A phenylalanine sits between two prolines in a loop of the bacterial protein XoxI. It makes a greasy patch, flanked by a helix rich in acidic side chains and by loops carrying more aspartates. This is the site our nanobody faces. Every structure and binding effect we discuss comes from computation, and none is a measurement.

Here is the target: MASTSVSRLVPASPERVWKLIGGFGSLPDWLPYICESTLLEGGRVRQLKNPDGDVIIERLVDFDDTERRYSYAIAQAPFPVVDYISTLRVHSITGRDDTAEVQWSGRFVPDGATDEEVVTLFTDIYRDGLDSLHKALG

And here is the starting nanobody: QVQLVESGGGLVQPGGSLRLSCVDSRSDFFAYYMNWYRQAPGKERELVAALNLLRGSDYADSVKGRFTISRDNAKNTVYLQMRDLKPEDTAVYYCNLQIGSDPDSGPWGQGTQVTVSS

The predicted pose of the binder on its target:
């Protein structure tokens, strides 16, 4: 079992941030390399496509609008992991209503790669995504 | 131990085509970043084509529309299809396959020579 977590401060209130990222189908709105997100199974599954048409399928595991977080699992992706669960969460900052901290974290069992390789991979993916979010909000 | 073997180079006339291959010796190898570089005599190594599993493919301006990077997951092979080759494409071509973005990740192999000459 390995895990990683990345956080980024963004120049928007937690409510504004959650409105942008809290919908399970919203990745194309803030990740420029996700061209499509098609919701299936009543919104519990998202099918994602990149510009080349490569497909990743993810399943919603938990959603909490009050805590501004959701978790998801991989249904289909080429990554060298099993038992993947990831969480996206928006934190408020005490005394700052124009700023939020966004956390993207994952836990997984590496399969076909070392712990360090998989931790580096998802750290890079989460960091890149939160940098894109910062640009979308700034 | 990861070993990258580039192949498919050779001598070709201007306007010709070649397909380069990059094979990792591990049959179950995973790569997130897949790149082709080239180095001409007296010049610095330059990125020619990149494939990222989330972002897709991207190319240097000098080769856009002529070169295509692709992957065959069943064969653990990355390709560079080169069409409409020009003398300025003459170089040693190297692949680089990485799981994470490490500036020093992955050794460089011998490469494969591409020579475009009339």
């Amino acid at each position: 079992m390995a895990s990683t977590s990345v956080s980024r401060l963004v120049p928007a209130s937690p409510e504004r941030v959650w409105k942008l990222i809290g919908g399970f189908g919203s990745l194309p709105d803030w990740l420029p390399y996700i061209c499509e997100s098609t919701l299936l199974e009543g919104g519990r599954v998202r099918q994602l496509k990149n510009p080349d048409g490569d497909v990743i399928i993810e399943r919603l595991v938990d959603f909490d609008d009050t805590e501004r977080r959701y978790s998801y699992a991989i249904a289909q992706a080429p990554f060298p992991v099993v038992d993947y669960i990831s969480t996206l969460r928006v934190h408020s900052i005490t005394g700052r209503d124009d700023t939020a901290e966004v956390q993207w974290s994952g836990r997984f069992v590496p399969d076909g790669a070392t712990d360090e390789e998989v931790v580096t991979l998802f750290t890079d993916i989460y960091r890149d995504g939160l940098d894109s979010l910062h640009k979308a909000l700034g | 131990q990861v070993q990258l073997v580039e192949s498919g180079g050779g001598l070709v006339q201007p306007g010709g085509s070649l397909r380069l291959s990059c094979v990792d010796s591990r049959s179950d190898f995973f790569a997130y970043y897949m790149n082709w570089y080239r180095q001409a005599p007296g010049k610095e190594r330059e990125l020619v084509a990149a494939l990222n599993l989330l972002r897709g493919s991207d190319y240097a301006d000098s080769v856009k529309g002529r070169f295509t990077i692709s992957r065959d997951n069943a064969k653990n092979t990355v390709y560079l299809q080169m069409r409409d080759l020009k003398p300025e494409d003459t170089a040693v071509y190297y692949c680089n396959l990485q799981i994470g973005s490490d500036p020093d990740s992955g050794p460089w192999g011998q490469g494969t020579q591409v020579t475009v000459s009339s």

We number each chain sequentially, without an antibody numbering scheme. Each variant is compared with the parent, the best design up to that point. The changes are always in the nanobody, whose binding loops are CDR1, CDR2 and CDR3.

## Variant 1: L54->V

We begin in CDR2 with L54->V. The leucine rests against the target's Y33, F79 and I125, and hydrogen bonds to its N50 through the backbone.

Predicted affinity shows no real departure from the parent's, so we keep the parent. Valine holds the same contacts, which suggests that a shorter hydrophobic side chain is enough here.

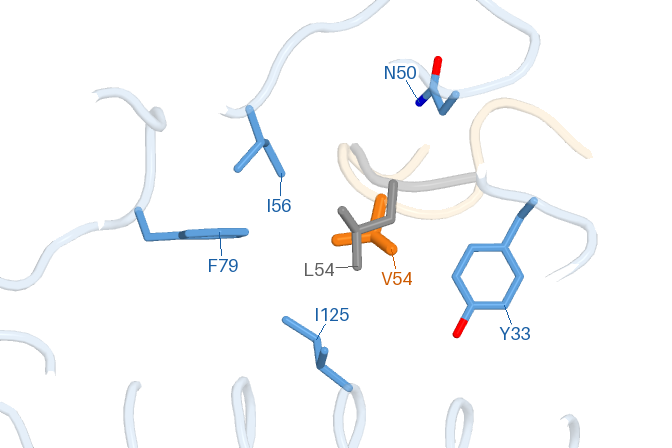
L54->V beside target Y33, N50, F79 and I125, with the old side chain gray, the new one orange and target residues blue. Here and below, any dashes link polar atoms that lie close in one sampled model; only those that persist from model to model count as bonds in the text.

## Variant 2: S57->G, I99->L, G100->R

S57->G removes a CDR2 hydroxyl from a residue that hydrogen bonds to target D52. In CDR3, I99->L alters a residue lying against target A113 and E117, and G100->R one that just grazes target T120.

For this variant, predicted affinity falls steeply, and no reliable pose emerges. Losing the hydroxyl or crowding the helix with arginine could each be responsible, but we cannot separate the changes.

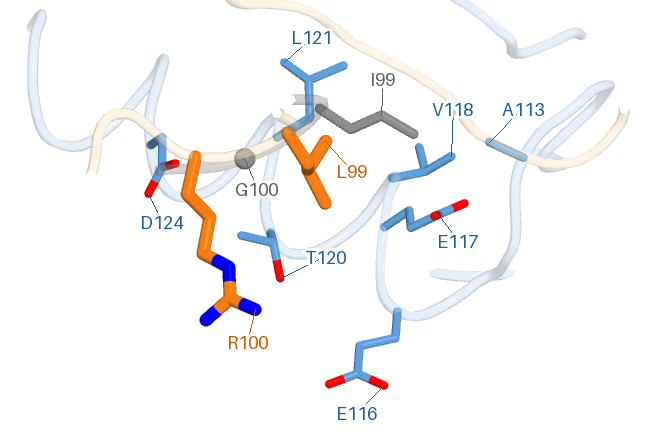
I99->L and G100->R, laid onto the parent's pose near target A113, E117 and T120.

## Variant 3: F30->L

In CDR1, F30->L replaces a ring that sits on the target's P78, F79 and P80.

The change appears inconsequential for predicted binding, and the parent stays. Leucine only brushes that loop, so the phenylalanine's closer packing seems to be worth little at this stage.

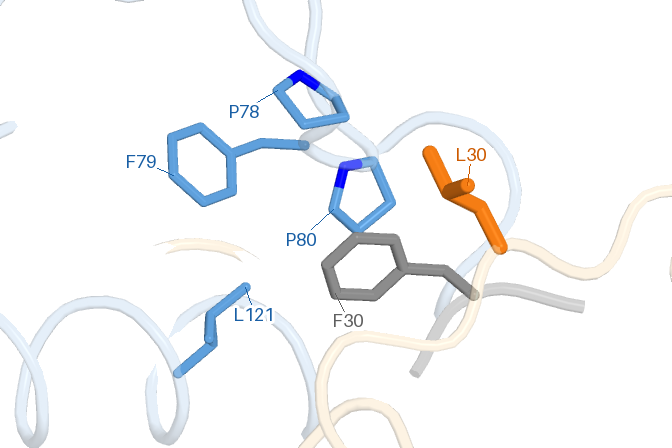
F30->L next to target P78, F79 and P80.

## Variant 4: G56->H

G56->H adds a ring to a CDR2 position that lightly touches target N50 and D52.

The prediction is a large decline from the parent, with no dependable placement on the target. This change stands alone, so we can attribute the loss. Perhaps there is no room for the ring, or the loop needs a backbone shape that glycine adopts most easily.

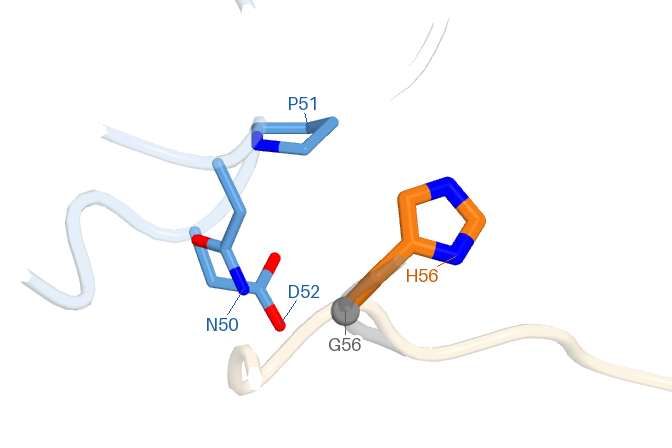
G56->H, laid onto the parent's pose beside target N50, P51 and D52.

## Variant 5: F30->V, L53->N, R55->N

F30->V shrinks the side chain on the target's proline loop. L53->N replaces a CDR2 leucine that touches target P78 and has a backbone hydrogen bond to N50. R55->N replaces an arginine that lies on target Y33 and forms a salt bridge, a pairing of opposite charges, with D128.

Computed affinity drops sharply, and the pose becomes uncertain. Giving up hydrophobic surface and a charge pair together is a plausible cause, though each change's share is unknown.

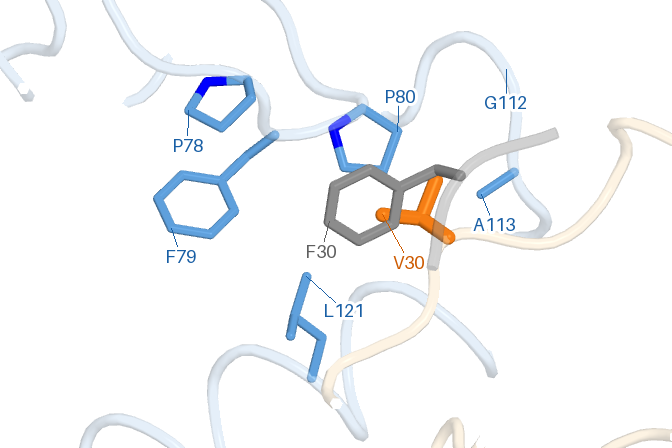
F30->V, laid onto the parent's pose near target P78, F79 and P80.

## Variant 6: D28->K, I99->W

D28->K reverses a CDR1 charge that has no steady partner on the target. I99->W enlarges the residue against target A113 and E117.

The pair appears beneficial to predicted binding, and this becomes the parent. The pose shifts: K28 meets target G112, and W99 lies on T120. Our Y32 reaches target D124 and D128, hydrogen bonding to the latter, while it and our F30 leave target F79. Our S101 also loses a hydrogen bond to target D124. Lysine plausibly suits this acidic surface better than aspartate, but neither change can take sole credit.

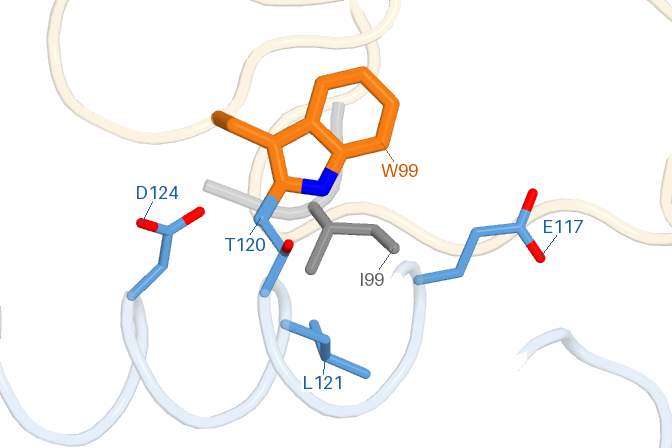
I99->W near target E117, T120 and L121, with the old binder laid onto the new pose.

## Variant 7: R55->F, S57->H

R55->F replaces the arginine on target Y33 and D128, and S57->H the serine bonded to target D52.

We see a large predicted decline. Phenylalanine still touches both partners but cannot form a salt bridge, and histidine hardly reaches the aspartate. New salt bridges, from our R26 to target E117 and our K28 to target D111, do not rescue the variant. The original polar contacts in CDR2 probably matter more.

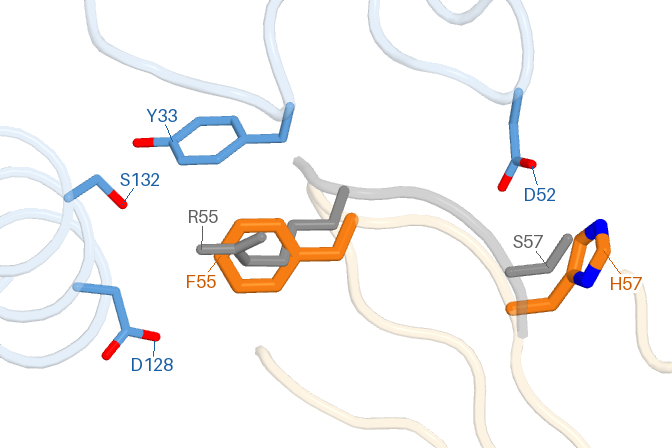
R55->F and S57->H with target Y33, D52 and D128.

## Variant 8: Y32->R

Y32->R replaces the CDR1 tyrosine that lies along the target's L121, D124, I125 and D128 and hydrogen bonds to the last of these.

Predicted affinity falls relative to the parent. Arginine does form a salt bridge with target D124, but it loses the tyrosine's other contacts, and our R55 loses its bridge to target D128. The new charge pair may come at the expense of its neighbors.

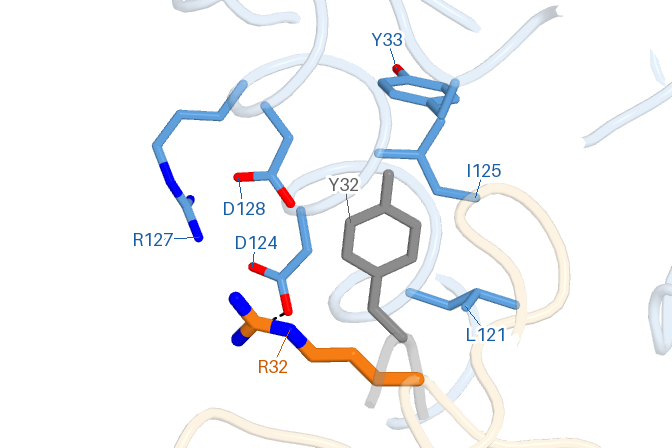
Y32->R against target L121, D124, I125 and D128.

## Variant 9: Y32->D, W99->I

Y32->D puts an acid in place of that same tyrosine on the helix. W99->I restores isoleucine where tryptophan touches target T120.

Together they appear to leave predicted binding unchanged, and the parent stands. Our D32 touches target L121 but sits near the like charge of D124, while our I99 contacts target E117 and T120. The contacts do not readily explain this tolerance. Our R55 keeps its salt bridge this time, and the two changes may also offset each other.

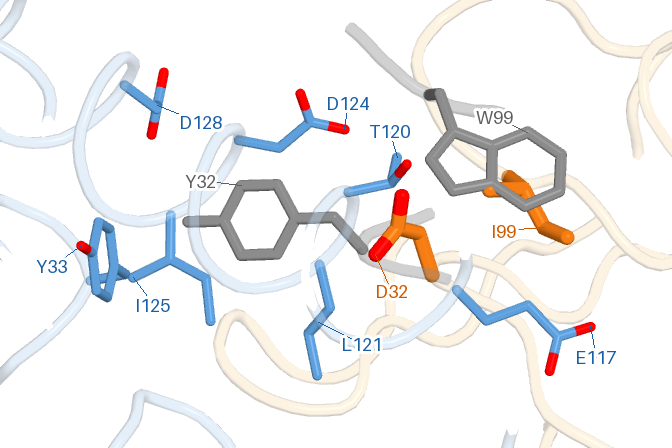
Y32->D and W99->I near target E117, T120, L121 and D124.

## Variant 10: L53->V, Q98->Y

L53->V shortens a leucine that now rests on target F79 and L121. Q98->Y enlarges a CDR3 residue at the very edge of target D124.

The computed result is far below the parent, without a trustworthy pose. Valine may underfill the hydrophobic patch, or tyrosine may disturb CDR3; we cannot tell which.

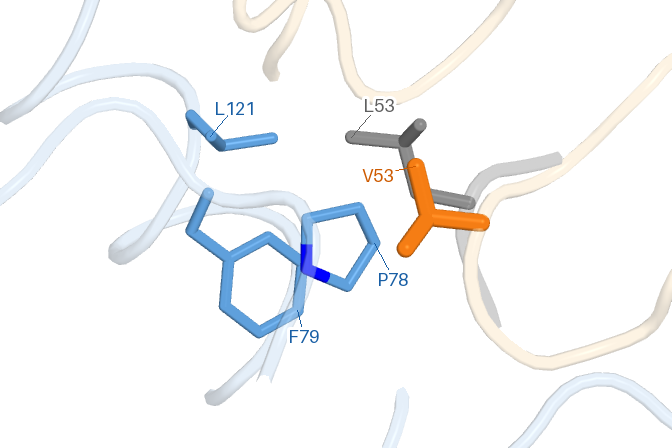
L53->V, laid onto the parent's pose beside target P78, F79 and L121.

## Variant 11: F30->W

F30->W enlarges a ring whose packing partner in this parent is target P80.

Predicted affinity rises, and we carry the change forward. Tryptophan spans the target's P80, A113, E117 and L121 and hydrogen bonds to the backbone of G112. Our K28 gains a salt bridge to target D111, although some helix contacts, including our W99 on target T120, disappear. Leucine and phenylalanine were interchangeable earlier, so the likely advantage is tryptophan's longer reach and its ring NH, which neither offers.

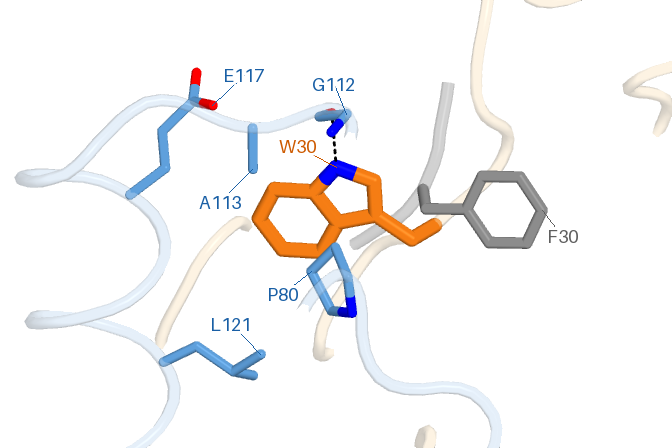
F30->W among target P80, G112, A113, E117 and L121, with the old binder laid onto the new pose.

## Variant 12: L53->I, L54->V, S101->K

L53->I reshapes the side chain on target P78, F79 and L121, and L54->V trims the one on target Y33, F79 and I125. S101->K alters a CDR3 serine that touches target D124 and hydrogen bonds to it through the backbone.

The set appears beneficial to predicted binding and becomes the parent. All those contacts survive, K101 adds a salt bridge to target D128, and our K28 now also touches target P80. The added charge is an attractive explanation, especially as L54->V was neutral earlier, but it is not isolated here.

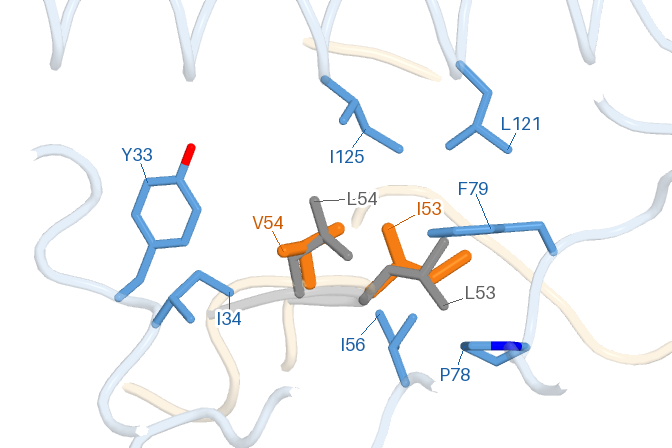
L53->I and L54->V against target Y33, P78, F79, L121 and I125.

## Variant 13: L51->Y, S57->D, G100->P

L51->Y enlarges a CDR2 residue that skims target D52, and S57->D replaces the serine bonded to that aspartate. G100->P stiffens CDR3 where it brushes target T120 and D124.

The prediction is a steep decline, with no convincing pose. An acid facing an acid is one suspect, though the added ring and the constrained backbone could also contribute.

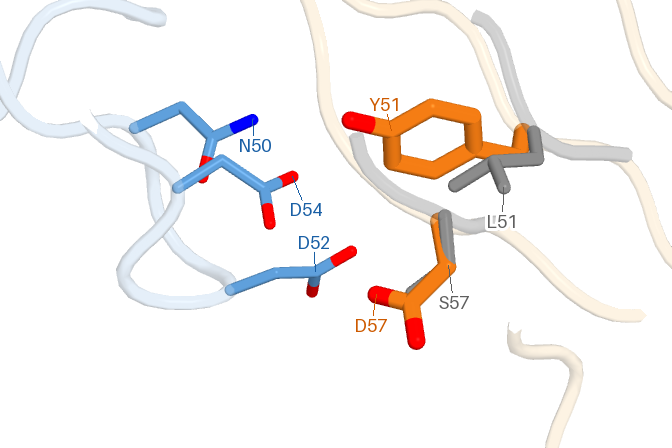
L51->Y and S57->D, laid onto the parent's pose near target N50, D52 and D54.

## Variant 14: I53->L, G56->Y, S57->T

I53->L restores leucine against target P78, F79 and L121. G56->Y adds a ring where glycine grazes target N50, D52 and D54, and S57->T adds a methyl group to the serine at target D52.

Modelled affinity falls a long way, and the nanobody finds no settled position. The ring at 56 recalls the histidine there, making it a likely contributor, although the other changes are not cleared.

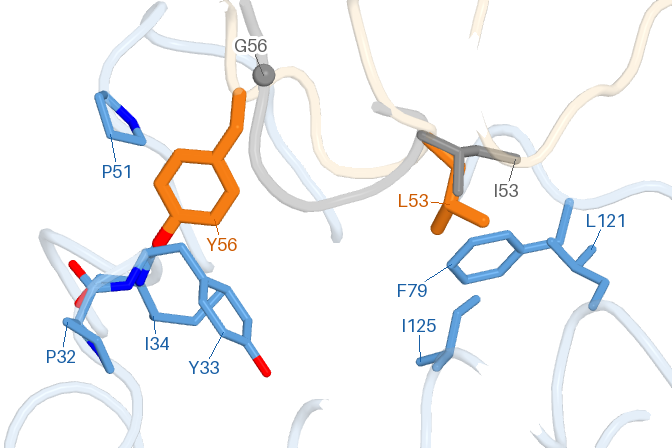
I53->L and G56->Y, laid onto the parent's pose near target Y33, P51, F79 and L121.

## Variant 15: K28->H, R55->Y, G56->N

K28->H replaces the lysine that touches target P80 and G112 and pairs with D111. R55->Y replaces the arginine on target Y33 and D128. G56->N adds a side chain beside target N50, D52 and D54.

This combination appears strongly detrimental to predicted binding and yields no reliable pose. It removes positive charges from an acidic interface while also replacing the glycine, and either could explain the loss.

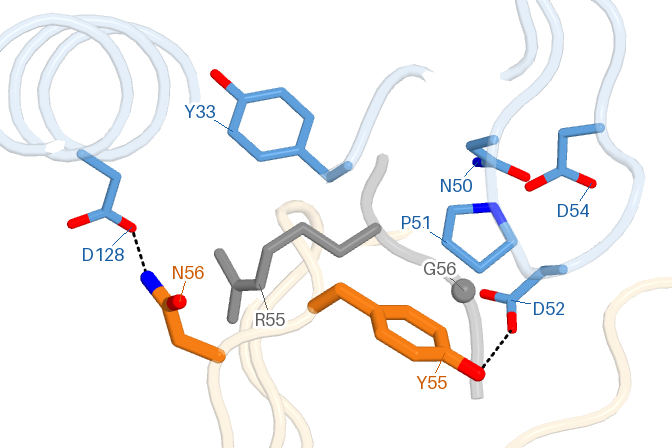
R55->Y and G56->N near target Y33, N50, D52 and D128.

## Variant 16: K101->R

K101->R keeps the charge of a lysine that lies on target D124, bonds to it through the backbone and pairs with D128.

We get a predicted improvement and a new parent. Arginine retains those contacts and adds a salt bridge to target D131. It also lies against target R127, despite the like charge. Its broad, forked tip probably engages the neighboring aspartates well enough to outweigh that repulsion.

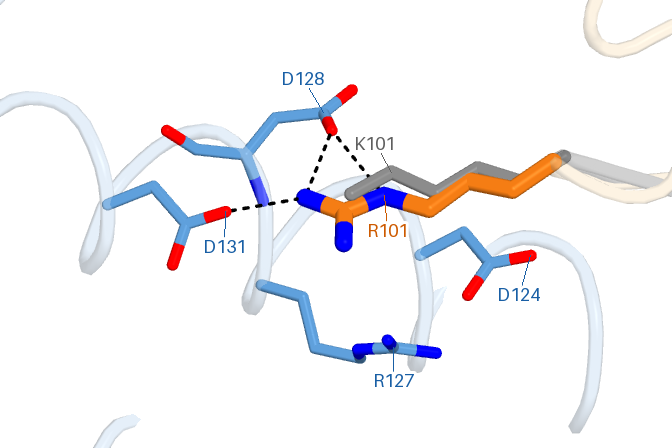
K101->R with target D124, R127, D128 and D131.

## Variant 17: K28->D, I53->L

K28->D reverses the charge on the residue touching target P80 and G112 and paired with D111. I53->L swaps isomers on target P78, F79 and L121.

Predicted affinity falls sharply, so the parent stays. Leucine keeps the same partners, whereas aspartate keeps only target G112 and loses the salt bridge. That points toward the charge reversal, without isolating it.

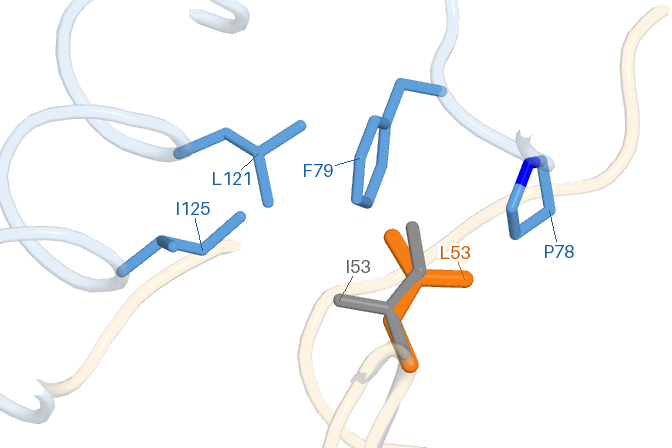
I53->L beside target P78, F79, L121 and I125.

## What the target wants

The best design is variant 16, which carries D28->K, F30->W, L53->I, L54->V, I99->W and S101->R. It has a confidently modelled interface and is predicted to bind far better than the start.

Its sequence is: QVQLVESGGGLVQPGGSLRLSCVDSRSKFWAYYMNWYRQAPGKERELVAALNIVRGSDYADSVKGRFTISRDNAKNTVYLQMRDLKPEDTAVYYCNLQWGRDPDSGPWGQGTQVTVSS

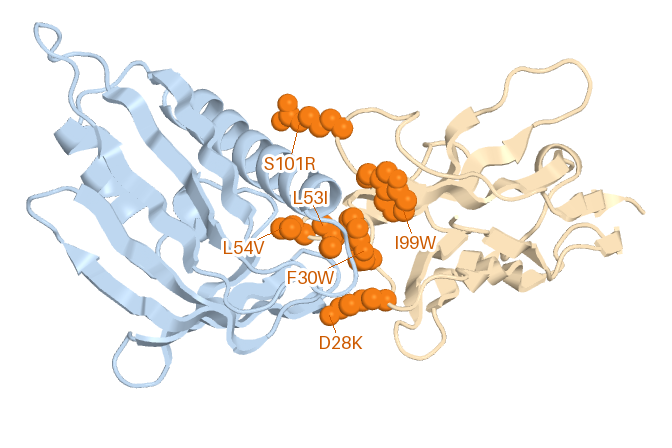
The whole final complex, with the target pale blue, the binder pale orange and side chains that differ from the start as orange spheres.

The predictions favor a hydrophobic center with positive charges around it. In the center, nanobody positions 53 and 54 suit aliphatic side chains over target F79, with either leucine or valine at 54. Position 30 favors tryptophan, reaching from target P80 to the helix and bonding to the G112 backbone. Tyrosine suits our position 32 along the helix, though it may not be essential. The case for tryptophan at 99 is weaker, since it has no steady contact in the final model.

Around that center, the predictions favor lysine at 28 facing target D111, arginine at 55 facing target D128, and arginine at 101 spanning target D128 and D131. In CDR2, they favor keeping glycine at 56 and serine at 57 beside target D52. Every variant that replaces 55, 56 or 57 fares far worse in the models, although only G56->H does so as a single change. So avoid bulk in that stretch, avoid an acid at 28, and do not assume that any added positive charge will help: arginine at 32 makes a salt bridge and still lowers predicted affinity.